Target, a stress-response A/B barrel domain-containing protein from Actinomycetota (possibly one domain of it): MNTPGSIVHVVMTQWRADAPSEAFAEIKAIIGRFQAEIPGIVSVVEGASVSTEGLESGFEWALVVTFESKAARDGYLDHPTHLPVAALIGKWAERVVVFDLSA

Starting nanobody: AVQLQASGGGFVQPGGSLRLSCAASGFTSSVPFMNWFRQAPGKEREFVSEILVIGGITYYADSVKGRFTISRDNSKNTVYLQMNSLRAEDTATYYCAKMDVNIAIFELRTYWGQGTQVTVSS

Computed backbone of the complex, before any changes:
Amino acid sequence: MNTPGSIVHVVMTQWRADAPSEAFAEIKAIIGRFQAEIPGIVSVVEGASVSTEGLESGFEWALVVTFESKAARDGYLDHPTHLPVAALIGKWAERVVVFDLSA
Amino acid sequence: AVQLQASGGGFVQPGGSLRLSCAASGFTSSVPFMNWFRQAPGKEREFVSEILVIGGITYYADSVKGRFTISRDNSKNTVYLQMNSLRAEDTATYYCAKMDVNIAIFELRTYWGQGTQVTVSS
């Protein structure tokens, strides 16, 4: 967690109204495999907003992946375990934002 | 050019089986969904089945669950729809489609193939 060069990769989505629960279940299941199958992941957290402030601007869900390095983050983006999640998000999200920061 | 060719339609009695195939060509490296839709006369086109090619993840409309199976050729961009226990309400033109996601911008693009007729009648 205090490794120099760590990258925190944040994804937030607002889902289409017709997004099926099967897609959410599949996304969650595949993300559960990320740390075991993708090199250089320090931690993975995903879930719905639990904010009490009401300031999500319509975003409903977030994925946060912490990588040990920029190289690990770059490898993740093309990794076969990640690509199905990116495809499902692309299909079912009305809006997506992605924000990476150094930790 | 992107091309999709659906085939395997025909006439079948209720309770019978057919296997449709859809071969895709002209695609570049995208993460695709391959789909089957159907349209009966006077009705809107409706979703039947989908496979996310990478990972082999499948989805089905409720009306076909347990009767239809989508699959793909591992080495080729070809998908199949095995239709068992066919009913009169399955009569429709069946279309295949490919949905590409550009993951750099999260943009969806859909390509449609020509349809193949399935007629289920006693």

The target site was mostly helical, comprising Glu22, Glu26, Ile30, Leu83, Pro84 and Ala86 through Trp92, with Val96 and Val98 on a strand and Arg16 and Pro20 in loops. Numbering is sequential along each chain and follows no antibody scheme. All structures and binding outcomes here were computed, and none was measured.

Design 1 made the swaps L52I+I103E in the binder's CDR2 and CDR3. The starting nanobody could not be placed reliably on the target, so neither old residue had assignable contacts. The pair ranked worse, and the start remained the running best. The variant's placement was also uncertain, leaving no structural explanation.

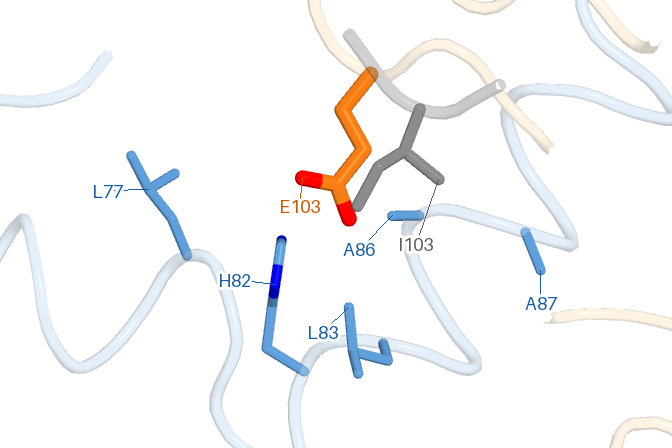
I103E near target Leu77, His82, Leu83, Ala86 and Ala87, with the old side chain gray, the new one orange and target residues blue. In every panel, a dashed line is a polar contact in that particular model; the text follows the consensus of the predictions, so the two can differ.

Design 2 tried Y59R in CDR2, where the tyrosine likewise had no defined partner. Predicted affinity increased, and this became the running best. The binder now had a credible position, with Arg59 against target Pro20 and Trp92. Its long, flexible side chain may have fitted those rings well enough to offset the nearby positive charge of target Lys91.

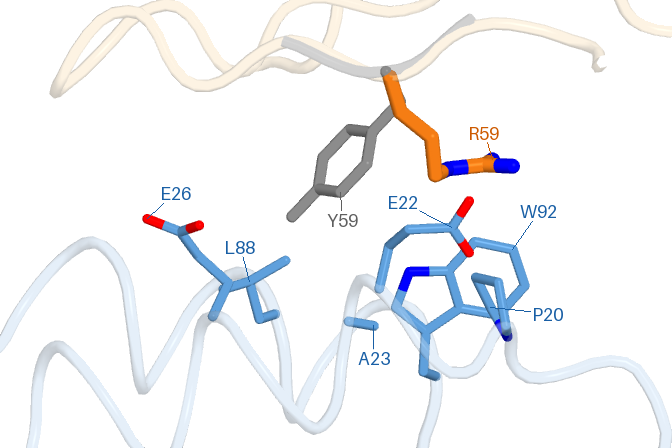
Y59R with target Pro20, Glu22, Glu26, Leu88 and Trp92.

Design 3 introduced I103Y in CDR3, replacing an isoleucine that rested on target Ala86. It ranked far worse and was dropped. The complex could no longer be modelled with confidence, so the cause was unclear.

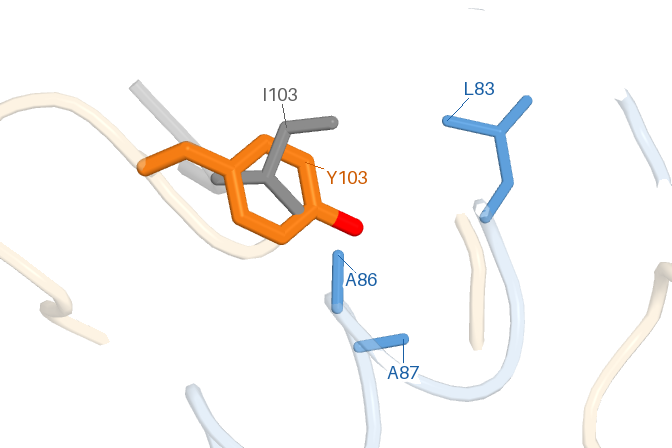
I103Y beside target Leu83, Ala86 and Ala87.

Design 4 combined R59Y+F106Y. Arg59 had contacted target Pro20 and Trp92, while Phe106 in CDR3 had covered target Ala86, Ile89, Gly90 and Val96. The combination was computed to be unfavorable and was not kept. Tyr106 retained the same partners, but Tyr59 lay against target Leu88 instead. Losing the arginine's packing was a plausible cost, though the swaps were not separated.

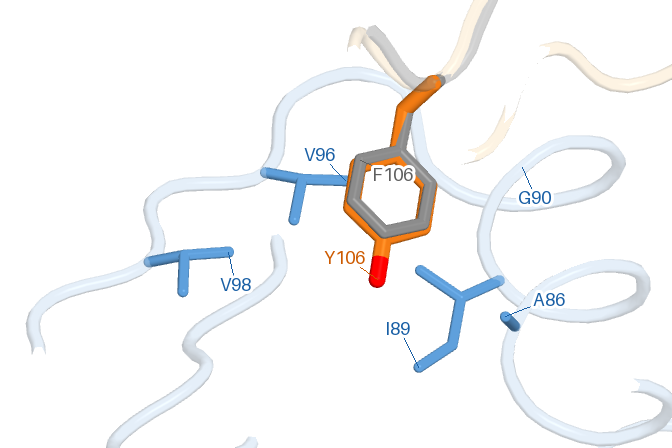
F106Y among target Ala86, Ile89, Gly90, Val96 and Val98.

Design 5 carried S30R+F106P+T110V. Ser30 in CDR1 and Thr110 in CDR3 had no lasting contacts, whereas Phe106 occupied its nonpolar patch. Predicted affinity decreased, and the running best stood. Arg30 only grazed target Leu83, Val110 found no partner, and Pro106 met target Ala93 and Val96. Proline was probably too small to cover the helical surface that the phenyl ring had reached.

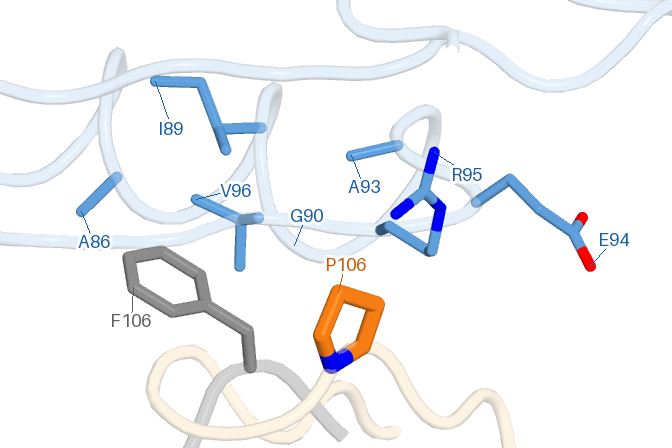
F106P with target Ala86, Ile89, Gly90, Ala93 and Val96.

Design 6 tested P32S+I54V. Pro32 in CDR1 had no persistent partner, and Ile54 in CDR2 sat on target Leu83 and Pro84. It ranked far better, and both swaps were carried forward. Ser32 also lacked a partner and Val54 kept the same ones, while binder Met99 newly leaned on target Lys91. Removing a rigid proline or trimming the isoleucine may have let the loops settle, but neither swap could be credited alone.

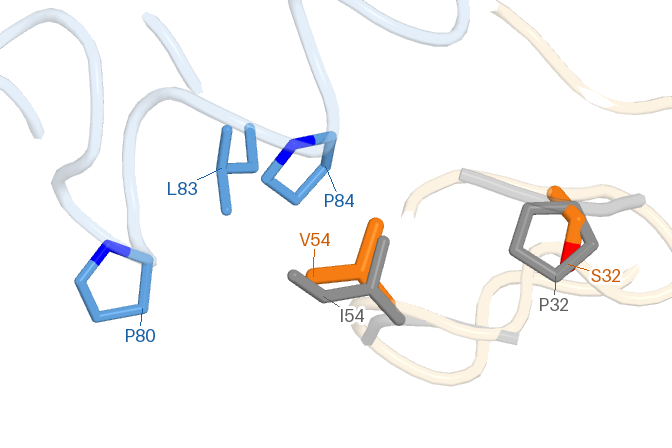
P32S+I54V with target Pro80, Leu83 and Pro84.

Design 7 placed A104K at a CDR3 position that did not consistently touch the target. Predicted affinity was essentially unchanged, and the swap was not adopted. The lysine made no stable contact either, suggesting that it faced solvent.

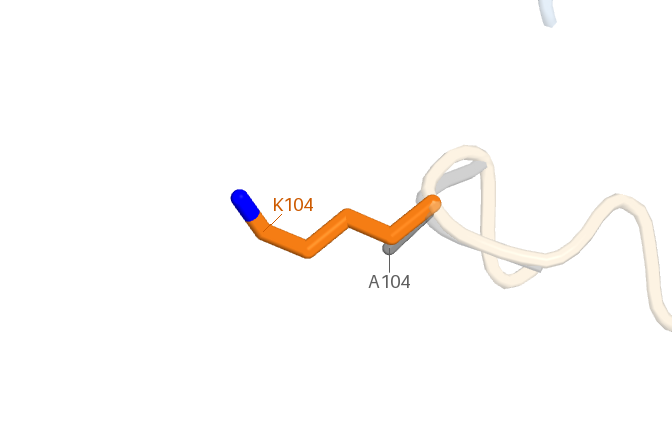
A104K, with no target residue close enough to draw.

Design 8 made R59V+I103F+F106M. Arg59 by now lay along target Pro20, Glu22 and Trp92, Ile103 touched target Ala86, and Phe106 held its patch. The set was computed to be strongly unfavorable and was discarded. Val59 lost hold of the target, Phe103 stayed on Ala86, and Met106 kept only Val96. A salt bridge from binder Lys65 to target Glu22 vanished, as did binder Asp62's like-charge approach to that glutamate. Reduced packing at both 59 and 106 likely contributed to the drop.

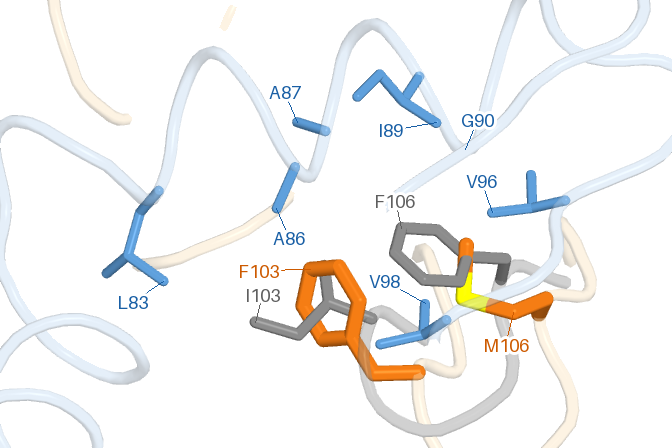
I103F+F106M near target Leu83, Ala86, Ile89, Gly90 and Val96.

Design 9 brought together N35S+M99E+A104K. Asn35 in CDR1 had brushed target Lys91, Met99 in CDR3 had pressed against it, and Ala104 had no partner. Predicted affinity increased, making this the running best. Glu99 kept the packing and added a salt bridge to Lys91, while Ser35 and Lys104 made no regular contacts. The charge pair was the likeliest reason, since A104K alone had been neutral, although N35S may also have helped.

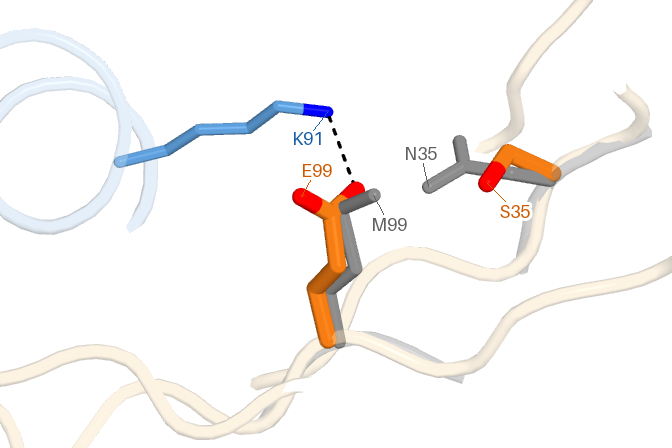
N35S+M99E around target Lys91.

Design 10 revisited I103Y, with the isoleucine still on target Ala86. It ranked about the same, so Ile103 stayed. Tyr103 contacted target Leu83 and Ala86 and hydrogen-bonded to target Asp78, which also formed a salt bridge with binder Lys104. These additions brought no net predicted gain, perhaps because polar groups must shed water to pair. The contrast with design 3 suggested that tolerance for tyrosine depended on the surrounding sequence.

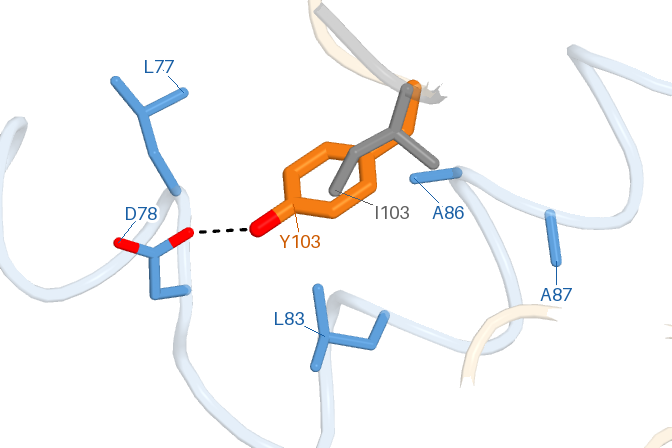
I103Y with target Leu77, Asp78, Leu83, Ala86 and Ala87.

Design 11 applied V101L+F106Y in CDR3. Val101 had rested on target Ala87 and Gly90, next to the patch under Phe106. The pair ranked worse and was set aside. Both new residues kept their predecessors' partners, but binder Glu99 lost its packing against target Lys91. Extra bulk against this helix may have nudged the loop out of place.

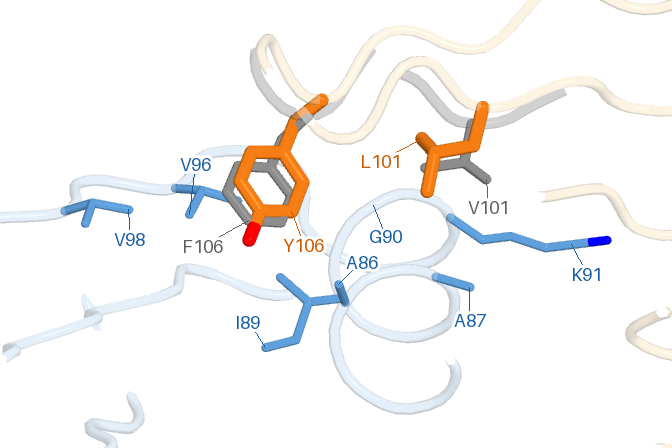
V101L+F106Y against target Ala86, Ala87, Gly90, Lys91 and Val96.

Design 12 comprised S35N+R59Y+N102D. Of the old residues, only Arg59 had engaged the target, at Pro20, Glu22 and Trp92. This was computed to be unfavorable, and the running best held. Asn35 skimmed target Lys91, Asp102 in CDR3 found no partner, and Tyr59 made only glancing contact with target Glu26 and Leu88. The missing arginine packing again seemed the main cost.

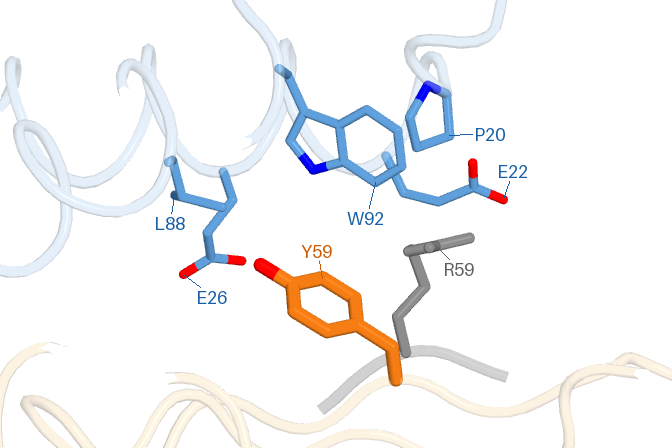
R59Y near target Pro20, Glu22, Glu26, Leu88 and Trp92.

Design 13 paired V54I+R59Y, replacing the valine on target Leu83 and Pro84 and the arginine on target Pro20, Glu22 and Trp92. Predicted affinity decreased, and neither swap was retained. Ile54 matched the valine's contacts, whereas Tyr59 kept only Glu22, which pointed toward position 59 without excluding a cost at 54.

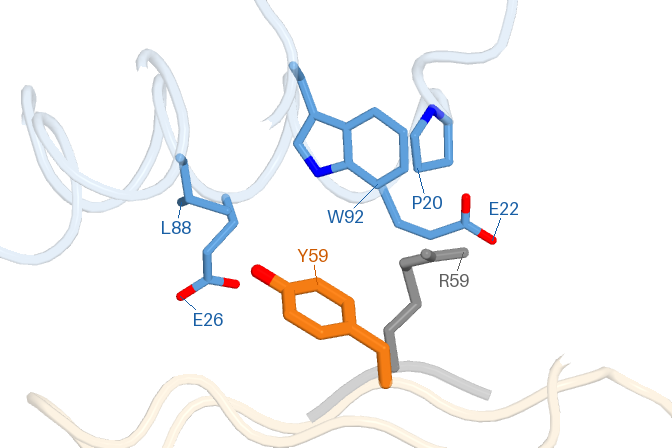
R59Y alongside target Pro20, Glu22 and Trp92.

Design 14 used R59Y+K104S. Arg59 had those same partners, and Lys104 had none. It ranked worse, leaving the running best in place. Ser104 stayed free, and Tyr59 scarcely reached target Glu26 and Leu88. Because an earlier swap at 104 had mattered little, this strengthened the inference that arginine suited position 59 better than tyrosine.

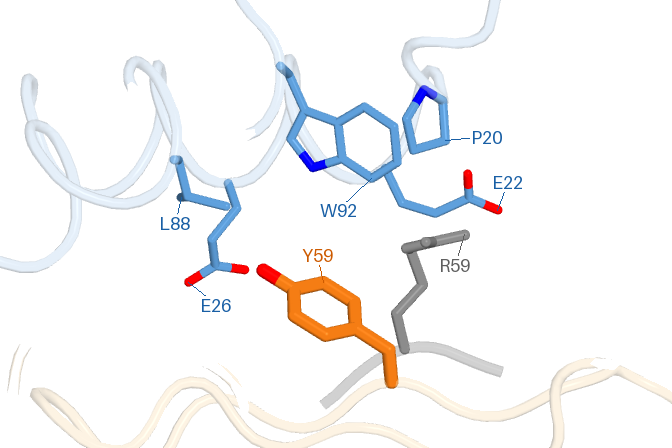
R59Y amid target Pro20, Glu22, Glu26, Leu88 and Trp92.

Design 15 introduced R59L+E99F+I103V, replacing the arginine on target Pro20, Glu22 and Trp92, the glutamate paired with target Lys91, and the isoleucine on target Ala86. Predicted affinity decreased, and the set was dropped. Leu59 met target Glu22, Ala23 and Glu26, Phe99 touched Lys91 without a salt bridge, and Val103 reached target Leu83, Ala86 and Ala87. Binder Phe47 picked up Pro20 and Trp92, and binder Glu50 hydrogen-bonded to Trp92. However, binder Val54 left Leu83 and Pro84, and binder Val101 left Ala87. The interface appeared to shift without making up for what it had lost.

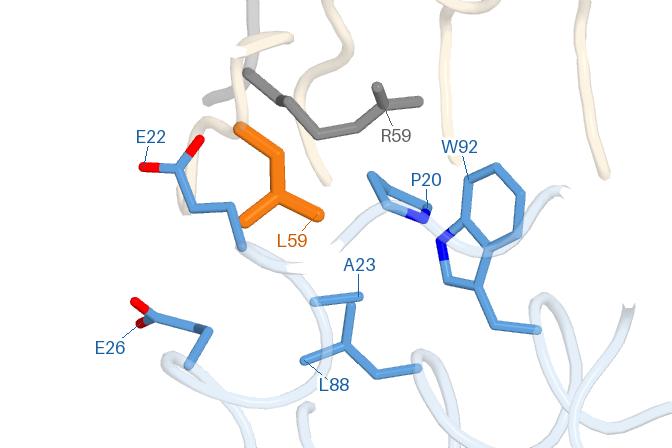
R59L with target Pro20, Glu22, Ala23, Glu26 and Trp92.

Design 16 tested F33Y+V101Q. Phe33 in CDR1 had lain against target Ala87, Leu88 and Lys91, and Val101 against target Ala87 and Gly90. It ranked far worse and was not kept. Both new side chains hydrogen-bonded to the Ala87 backbone, and binder Phe106 gained target Ala93 and Glu94. Yet Tyr33 lost Leu88, and binder Arg59 and Glu99 lost packing against target Glu22 and Lys91, respectively. Burying polar groups on this nonpolar surface probably cost more than the hydrogen bonds returned.

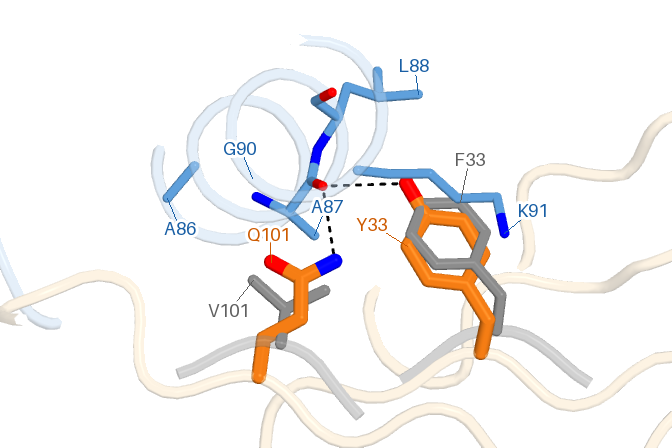
F33Y+V101Q beside target Ala86, Ala87, Leu88, Gly90 and Lys91.

The overall best was design 9, which carried P32S+N35S+I54V+Y59R+M99E+A104K, had a confidently modelled interface and ranked far better than the start.

Its sequence: AVQLQASGGGFVQPGGSLRLSCAASGFTSSVSFMSWFRQAPGKEREFVSEILVVGGITRYADSVKGRFTISRDNSKNTVYLQMNSLRAEDTATYYCAKEDVNIKIFELRTYWGQGTQVTVSS

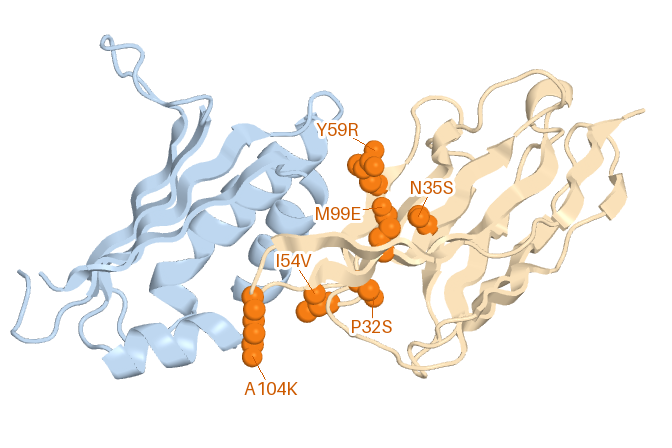
The whole final complex, with the target pale blue, the binder pale orange and side chains that differ from the start as orange spheres.

The predictions favored a close-fitting nonpolar cover over the target surface from Leu83 to Gly90. Binder Val31, Phe33, Leu52 and Val101 surrounded target Ala87, Val54 sat on target Leu83 and Pro84, Ile103 touched target Ala86, and Phe106 spanned from the helix to target Val96. Target Lys91 was best served by acidic partners, binder Glu50 and Glu99, with binder Phe33 and Leu108 alongside. At binder position 59 the preferred residue was arginine, lying across target Pro20, Glu22 and Trp92, while binder Ile57 met target Glu26. Binder Ser32 and Val54 were favored as a pair, and position 104 appeared permissive.

The predictions disfavored designs that replaced binder Arg59, Glu99 or Phe106, enlarged Val101, or put polar groups at 33 and 101, although these lessons came mostly from combined swaps. Extra hydrogen bonds did not by themselves raise predicted affinity, so the modelled results argued against trading existing packing for them.